The target is the thioredoxin domain of monothiol glutaredoxin-4 from Schizosaccharomyces pombe.

Target sequence: SVEITFVEQFQEILQNGKEQIILLNFYAPWAAPCKQMNQVFDQFAKDTKNAVFLKIEAEKFSDIAESFDVNAVPLFVLIHGAKVLARISGANPQKLKAAIDEYIQ

Starting nanobody, numbered sequentially rather than by an antibody scheme: QLQLVESGGGLVQAGGSLRLSCTASGSNLRQGWFRQGPGKEREFVASIEVYDGPKYYVDSVKGRFTISRDNAKNTLYLQMNSLKSEDTAVYYCAATTETEDGVEFHWGKGTRVTVSS

The two are predicted to dock like this:
Amino acid sequence: SVEITFVEQFQEILQNGKEQIILLNFYAPWAAPCKQMNQVFDQFAKDTKNAVFLKIEAEKFSDIAESFDVNAVPLFVLIHGAKVLARISGANPQKLKAAIDEYIQ
Amino acid sequence: QLQLVESGGGLVQAGGSLRLSCTASGSNLRQGWFRQGPGKEREFVASIEVYDGPKYYVDSVKGRFTISRDNAKNTLYLQMNSLKSEDTAVYYCAATTETEDGVEFHWGKGTRVTVSS
Repeated sequence: SVEITFVEQFQEILQNGKEQIILLNFYAPWAAPCKQMNQVFDQFAKDTKNAVFLKIEAEKFSDIAESFDVNAVPLFVLIHGAKVLARISGANPQKLKAAIDEYIQ
Repeated sequence: QLQLVESGGGLVQAGGSLRLSCTASGSNLRQGWFRQGPGKEREFVASIEVYDGPKYYVDSVKGRFTISRDNAKNTLYLQMNSLKSEDTAVYYCAATTETEDGVEFHWGKGTRVTVSS
């Protein structure tokens, strides 16, 4: 997975990845449910081809988080072609895996 | 219900001081301050854990700003000293609460701080 460190990096990945499915992981590093799901997310990234896995610190990038209506973390957002396909709330590895299996072939 | 009400903003000369307050009952996790300057993105300023935990600051305010909390009053404070024009912004109080499988963010409406030369 790729950790976002600058806003322009995020914008470039979205622009360059319009033909790919992009899975966003909005998280807080101090939150236990996020720590757990970040490990799950990283493993899914290794196991999944044809998708881009991004990690975004919601507090550090609060404007990005606001634009995706992030009111709670962890939140996972599946995107293709600038369209949001799914939003997966909370620390639920099975729900996230099911969404990946549904949308990413 | 978590309600966040900021106060203490205003106009102050450079080098001056202000203290911001935020009443935030119902939060037992991390609380903090963010700010948004004219034409800029919202940025982190400071945070504190409710139960005497560590305090964190953005580098640009270290040594000048102090975050604190009065647990009896459920009030979060930001003491801002040696103010500079670049500190001009709307300051937002933020608080977090636990949910079943995550953490929820709550934001105040903001209080404006203007630092004149």

Nothing here was measured; the structures and outcomes alike are computed predictions.

## Position 99

The first mutant changes the binder's threonine 99 to glycine, and the modelled interface deteriorates. Neither residue has a steady contact with the target. Elsewhere, binder Asp101 stops packing against target Ala91, while binder Glu41 and Phe105 pick up packing with target Val7 and Asn71, respectively, so the effect is probably indirect. The starting design remains the parent, the best sequence so far and the base for the next mutant.

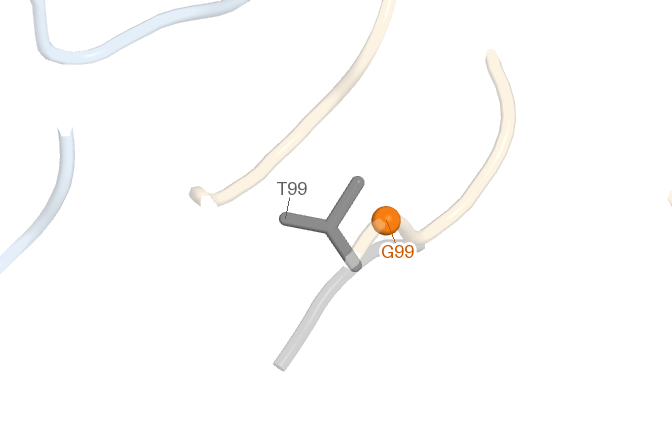
Threonine 99 to glycine, with the old side chain gray and the new orange; target residues are blue in close-ups, but none is near enough here. Throughout, dashed lines are the polar contacts of just the one model drawn; only those that persist from model to model count as bonds in the text.

## Positions 101, 102, 103 and 105

Four binder mutations come together: aspartate 101 to threonine, glycine 102 to isoleucine, valine 103 to phenylalanine and phenylalanine 105 to tyrosine. They are predicted to impair binding severely and are dropped. In the parent, residues 101, 103 and 105 make backbone hydrogen bonds to target Ala91, Val73 and Asn71, respectively. The mutant cannot be placed on the target with confidence, so we cannot trace the damage to any one change.

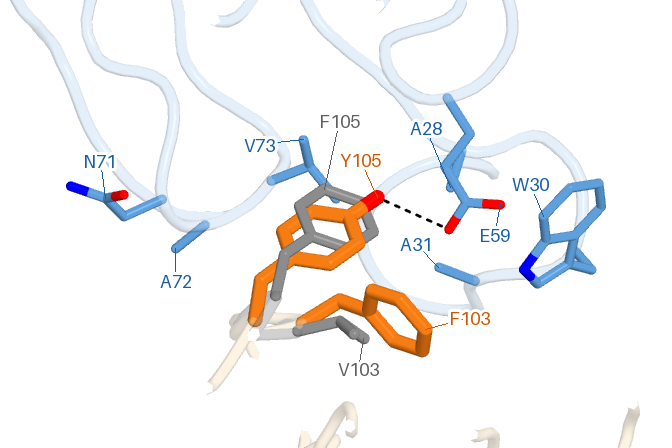
Phenylalanine 105 to tyrosine and valine 103 to phenylalanine, with target Trp30, Glu59, Asn71 and Val73.

## Positions 96, 97, 102 and 105

With threonine 96 to tyrosine, threonine 97 to serine, glycine 102 to leucine and phenylalanine 105 to isoleucine, the modelled interface improves, and this becomes the parent. Binder Tyr96 lies against target Trp30, as the threonine did, but is also long enough to hydrogen-bond to target Glu59. Binder Leu102 rests on target Gly90, where the lack of a side chain leaves room for a nonpolar group to approach the backbone.

Binder Ile105 keeps the backbone bond to target Asn71 and packs there, giving up the phenylalanine's contacts with target Ala58, Glu59 and Val73. Binder Ser97 has no steady partner. The new hydrogen bond and leucine packing are plausible contributors, but the four mutations share the credit.

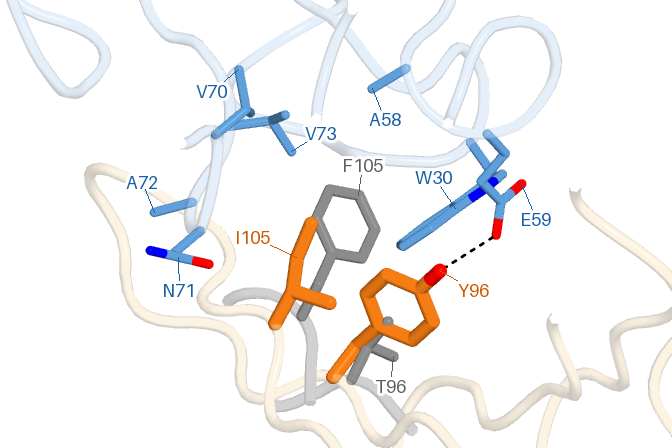
Phenylalanine 105 to isoleucine and threonine 96 to tyrosine, with target Trp30, Glu59, Asn71 and Val73.

## Position 98

Changing the binder's glutamate 98 to tyrosine is predicted to impair binding, so the glutamate stays. It only grazes target Ala32 and Pro33, whereas the tyrosine reaches target Trp30. However, binder Glu41 now sits close to target Asp63, and repulsion between the two carboxylates may offset the added aromatic contact.

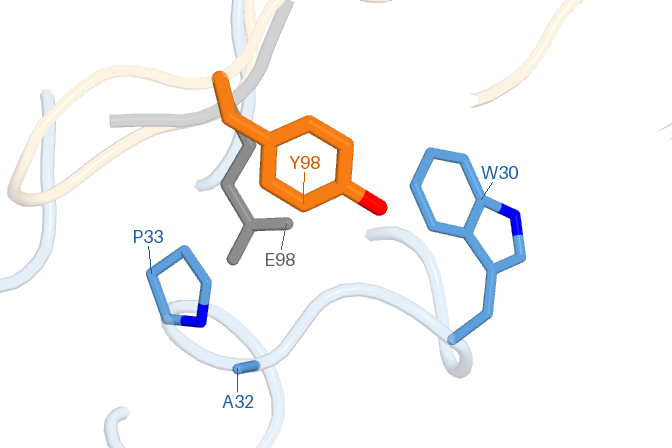
Glutamate 98 to tyrosine, beside target Trp30, Ala32 and Pro33.

## Position 29

Leucine 29 to isoleucine leaves the modelled interface about the same, and the parent is kept. The binder's leucine leans on target Trp30, while isoleucine, branched nearer the backbone, only brushes it. This particular contact seems to count for little.

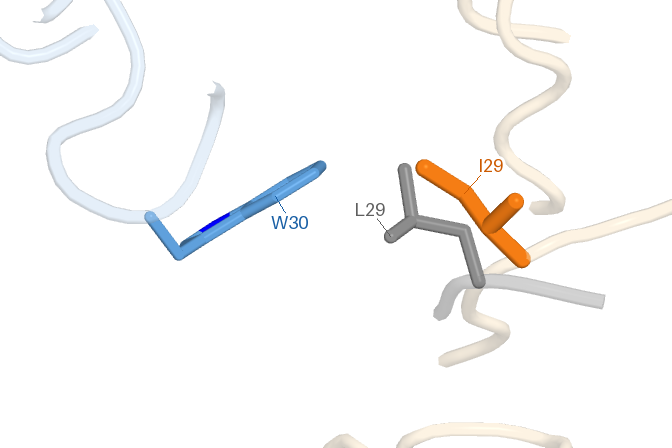
Leucine 29 to isoleucine, next to target Trp30.

## Positions 29 and 51

Leucine 29 to isoleucine returns alongside tyrosine 51 to glycine, and the pair is predicted to improve binding. Both are carried forward. Binder Ile29 again just skims target Trp30, and position 51 has no steady target contact before or after. Since the isoleucine alone is neutral, the gain probably comes from the glycine or the combination, although the contacts do not show how.

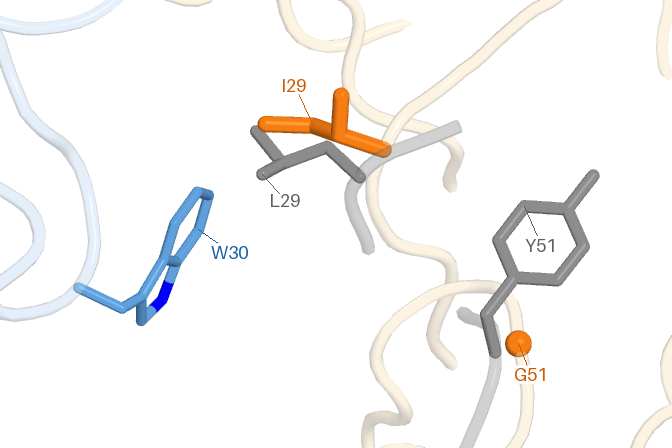
Leucine 29 to isoleucine and tyrosine 51 to glycine, with target Trp30.

## Position 105

When the binder's isoleucine 105 goes to tyrosine, the modelled interface deteriorates, and the isoleucine is retained. Both residues pack against target Asn71 and share the backbone bond to it. The main differences lie in the nanobody framework: Phe34 loses its packing with target Glu59 and Ser62, and binder Arg42 loses a hydrogen bond to that serine. New contacts, including a bond from binder Phe44 to the same serine, apparently do not compensate. The larger, hydroxyl-bearing ring may alter how the binder sits.

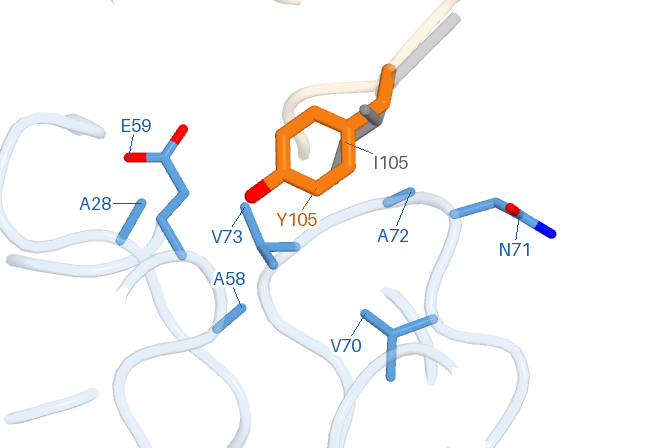
Isoleucine 105 to tyrosine, among target Ala58, Glu59, Asn71 and Val73.

## Position 52

Aspartate 52 to serine makes no real difference to predicted binding and is not adopted. Neither side chain engages the target. Binder Arg42 loses its backbone bond to target Asp63, and binder Glu41 approaches that aspartate, but these shifts have little net effect.

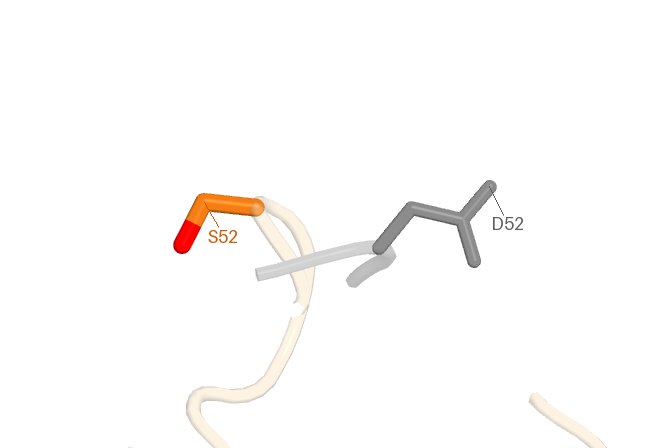
Aspartate 52 to serine, with the old binder laid onto the new pose and no target residue near enough to draw.

## Positions 101 and 103

Together, aspartate 101 to asparagine and valine 103 to tyrosine are predicted to impair binding, so the parent stands. The backbone bonds to target Ala91 and Val73 both survive. Binder Asn101 even adds a hydrogen bond to the backbone of target Ala91, and binder Tyr103 touches target Ala31 as well as Trp30 and Pro33. More contacts need not mean a better fit. The ring may be too bulky for the valine's site, but this mutant does not separate the two changes.

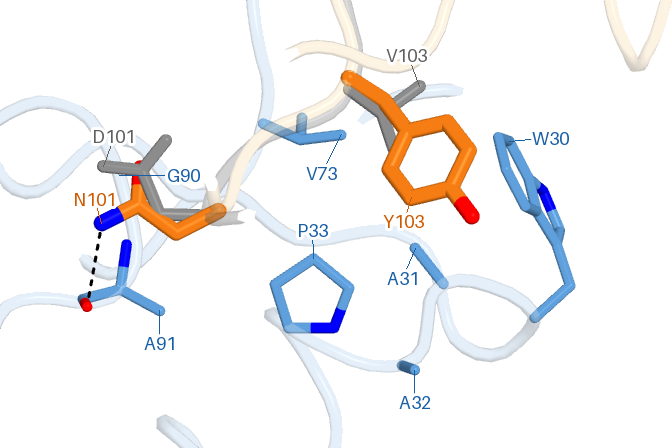
Valine 103 to tyrosine and aspartate 101 to asparagine, with target Trp30, Pro33, Val73 and Ala91.

## Position 99 again

Threonine 99 to glycine is tried on the current parent, and this time the modelled interface improves, so the glycine is kept. It still has no steady target contact, but binder Asp101 now packs against target Gly90, and binder Leu102 against target Ala72. Glycine's backbone freedom may let the loop settle in a way that helps only with its present sequence; the starting design, for instance, has no leucine at 102.

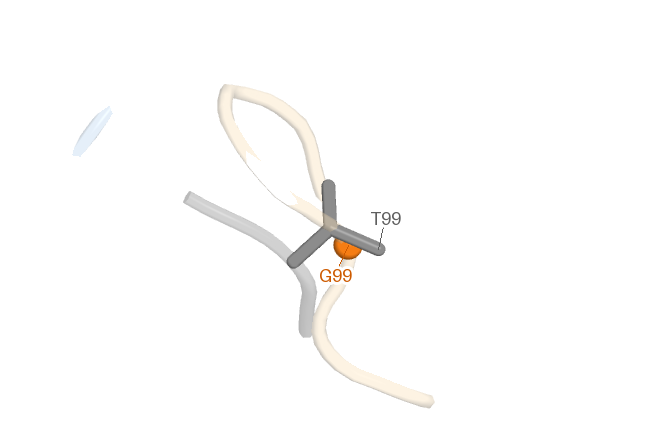
Threonine 99 to glycine, with no target residue close enough to show.

## Position 30

Mutating the binder's arginine 30 to phenylalanine is predicted to impair binding greatly, and the arginine stays. It lies against target Trp30, whereas the phenylalanine finds no steady partner. Packing is also lost between binder Arg42 and target Glu66, and between binder Phe44 and target Glu59. A long, flexible cation probably suits this spot, beside an indole ring and near acidic residues, better than a rigid neutral ring does.

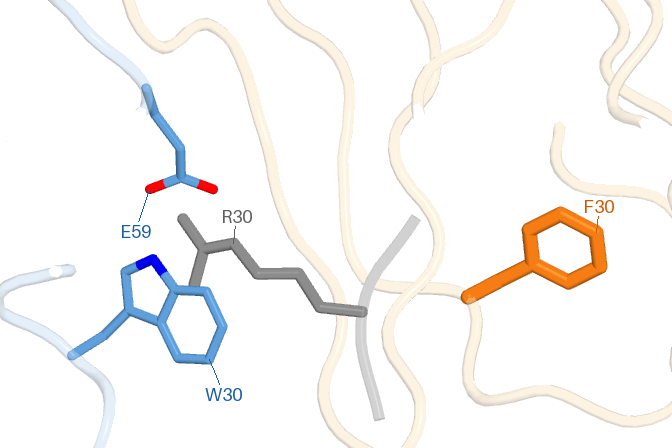
Arginine 30 to phenylalanine, with target Trp30 and Glu59.

## Position 96

With tyrosine 96 to leucine, the modelled interface deteriorates sharply, and the mutant is discarded. The binder's leucine still touches target Trp30 but cannot hydrogen-bond to target Glu59. Binder Glu41 and Arg42 also lose contacts along the target helix carrying Ser62, Asp63 and Glu66. The tyrosine may therefore help hold the framework against that helix.

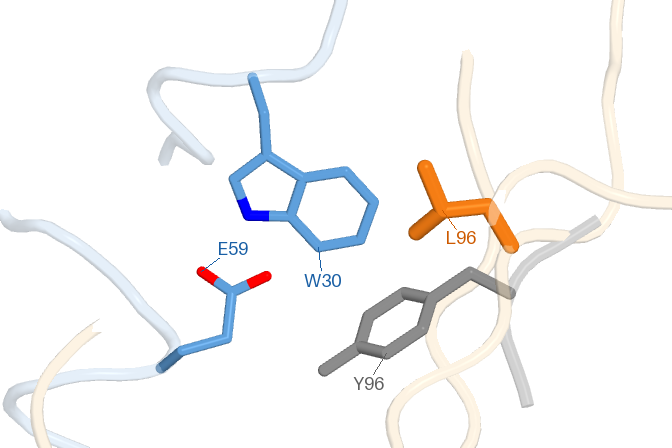
Tyrosine 96 to leucine, beside target Trp30 and Glu59.

## Positions 30, 102, 103 and 104

This mutant combines arginine 30 to tyrosine, leucine 102 to glutamine, valine 103 to leucine and glutamate 104 to leucine. It is predicted to impair binding severely and is not kept. The parent's Arg30 and Val103 both touch target Trp30, and its Leu102 covers target Ala72 and Gly90. No reliable arrangement of the mutant complex emerges for comparison. Losing the arginine is a reasonable suspect, given the phenylalanine result, but any of the four could contribute.

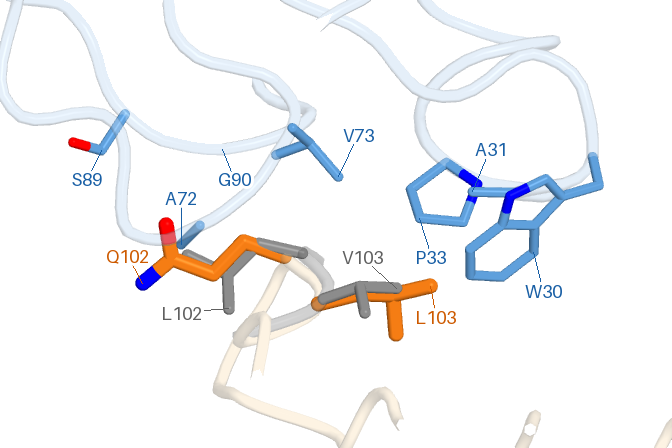
Valine 103 to leucine and leucine 102 to glutamine, with target Trp30, Pro33, Ala72 and Gly90.

## Positions 51, 55, 102 and 104

Glycine 51 to serine, lysine 55 to threonine, leucine 102 to isoleucine and glutamate 104 to lysine together leave predicted binding essentially unchanged, and none is adopted. Binder positions 51 and 55 make no steady target contact, and 104 only grazes target Asn71 and Ala72 with either charge. Binder Ile102 keeps the leucine's partners and adds target Ser89, while binder Asp101 slips off target Gly90. It looks like an even trade.

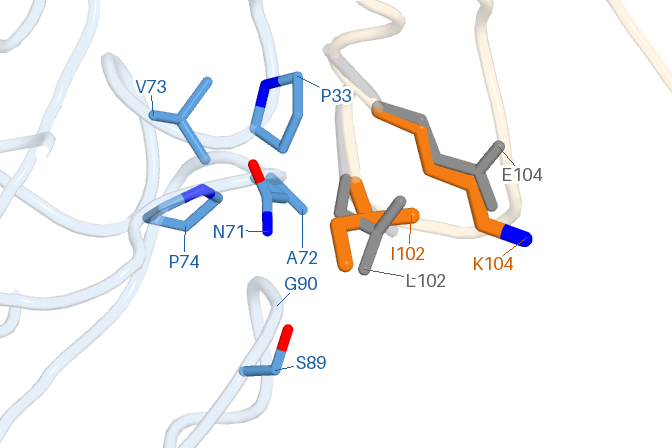
Leucine 102 to isoleucine and glutamate 104 to lysine, with target Asn71, Ala72, Ser89 and Gly90.

## Positions 101 and 102

After aspartate 101 to asparagine and leucine 102 to isoleucine, the modelled interface holds level, so the parent is unchanged. Binder Asn101 loses target Gly90 but keeps the backbone bond to target Ala91, and binder Ile102 again reaches target Ser89. The charge at 101 thus seems dispensable, which points to binder Tyr103 as the likelier problem in the earlier asparagine mutant.

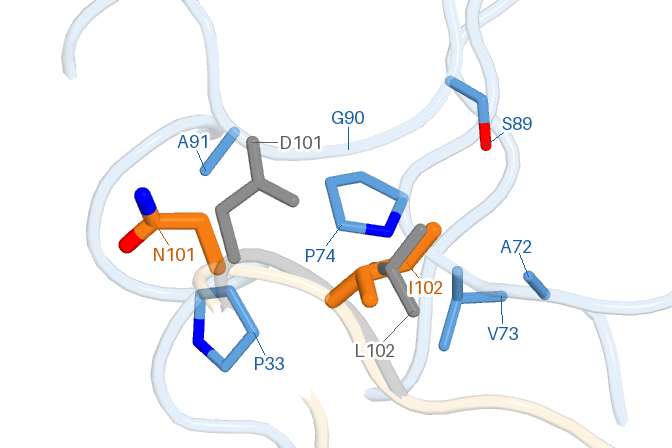
Leucine 102 to isoleucine and aspartate 101 to asparagine, with target Ala72, Ser89, Gly90 and Ala91.

## Position 105 again

Isoleucine 105 to tyrosine, now in the parent carrying Gly99, is predicted to impair binding heavily, and the isoleucine stays. The backbone bond and packing with target Asn71 persist, so the contacts do not explain the loss. Still, tyrosine is disfavored here in two backgrounds.

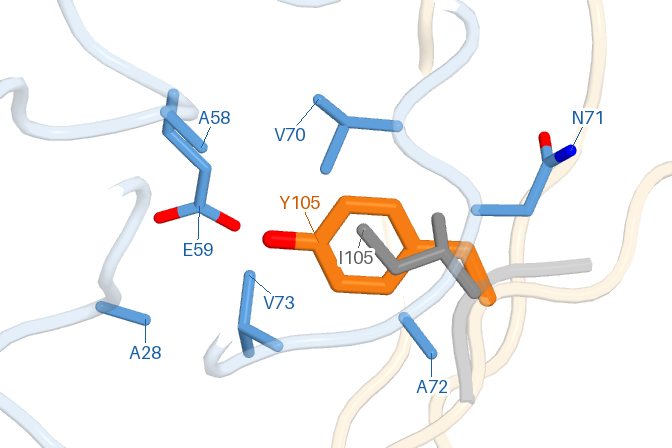
Isoleucine 105 to tyrosine, with target Ala58, Glu59, Asn71 and Val73.

## Position 96 again

Tyrosine 96 to isoleucine makes the modelled interface deteriorate badly and is rejected. Like leucine, isoleucine keeps contact with target Trp30 and forfeits the bond to target Glu59. Binder Phe34, Glu41 and Arg42 lose packing with target Ser62, Asp63 and Glu66, respectively. Both replacements suggest that hydrophobic contact is not enough, though neither separates the value of the ring from that of its hydroxyl.

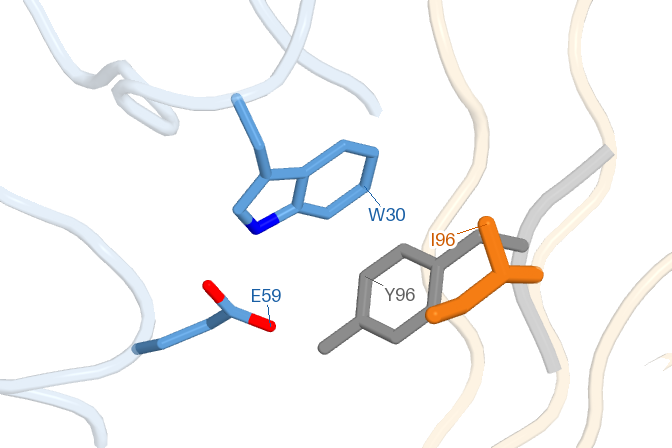
Tyrosine 96 to isoleucine, beside target Trp30 and Glu59.

## Position 28

Changing the binder's asparagine 28 to valine is predicted to improve binding, and the mutant becomes the parent. Neither residue holds a contact with the target, so there is no direct explanation. An effect on the binder loop leading to Arg30 is possible, but only a guess.

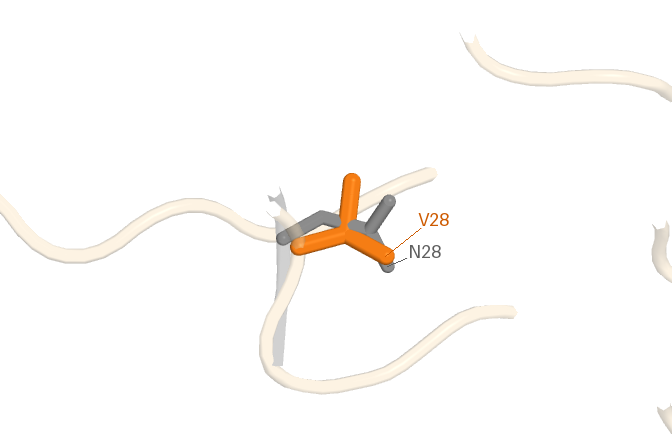
Asparagine 28 to valine, with no target residue near enough to draw.

## Position 52 again

On this parent, aspartate 52 to serine once more leaves the modelled interface much as it was, and the aspartate is kept. Neither residue has a steady target partner, which fits the indifference seen both times.

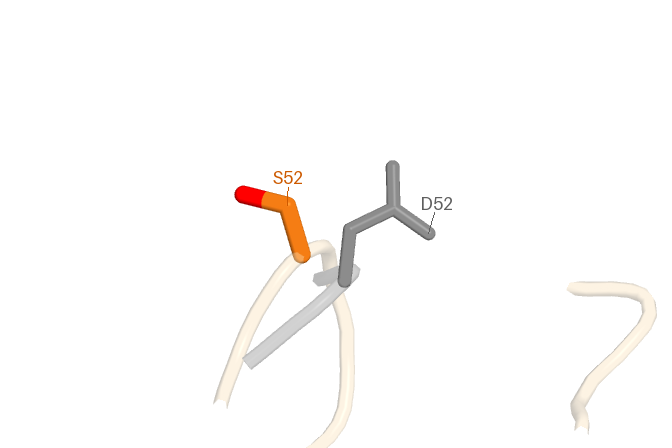
Aspartate 52 to serine, with no target residue close enough to show.

## What the target wants

The best design is the parent carrying Val28, together with Ile29, Gly51, Tyr96, Ser97, Gly99, Leu102 and Ile105. Its interface is predicted with confidence and is greatly improved over the start.

Final sequence: QLQLVESGGGLVQAGGSLRLSCTASGSVIRQGWFRQGPGKEREFVASIEVGDGPKYYVDSVKGRFTISRDNAKNTLYLQMNSLKSEDTAVYYCAAYSEGEDLVEIHWGKGTRVTVSS

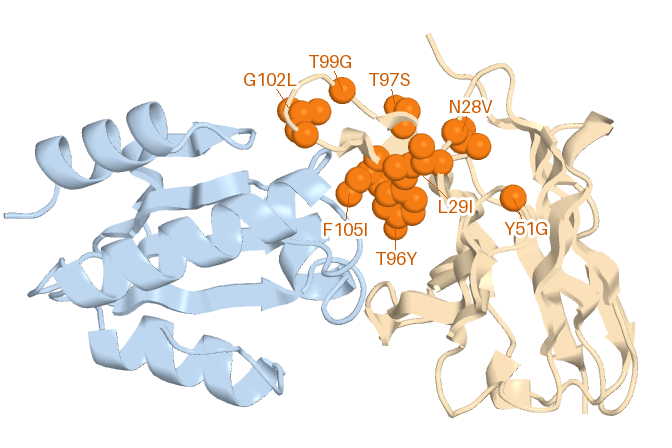
The final complex, with the target pale blue, the binder pale orange and side chains that differ from the start as orange spheres.

The predictions favor a binder loop whose backbone, at 101, 103 and 105, hydrogen-bonds to target Ala91, Val73 and Asn71. Its preferred side chains are mostly aliphatic: leucine or isoleucine at 102 over target Ala72 and Gly90, valine at 103 against target Trp30 and Pro33, and isoleucine at 105. Either aspartate or asparagine appears to serve at 101.

Around target Trp30, they favor the binder's Arg30 and Tyr96, the latter also bonding to target Glu59. In the binder framework, Phe34 and Phe44 lie against that glutamate, while Arg42 bonds to target Ser62 and Asp63 and forms a salt bridge with target Glu66. These framework positions are never varied, so alternatives are untested.

The predictions disfavor phenylalanine at binder position 30, leucine or isoleucine at 96, tyrosine at 105 and probably larger residues at 103, although those appear only alongside other mutations. They also reward some changes without steady target contact, such as Val28 and Gly99, with the glycine's benefit depending on the rest of the sequence.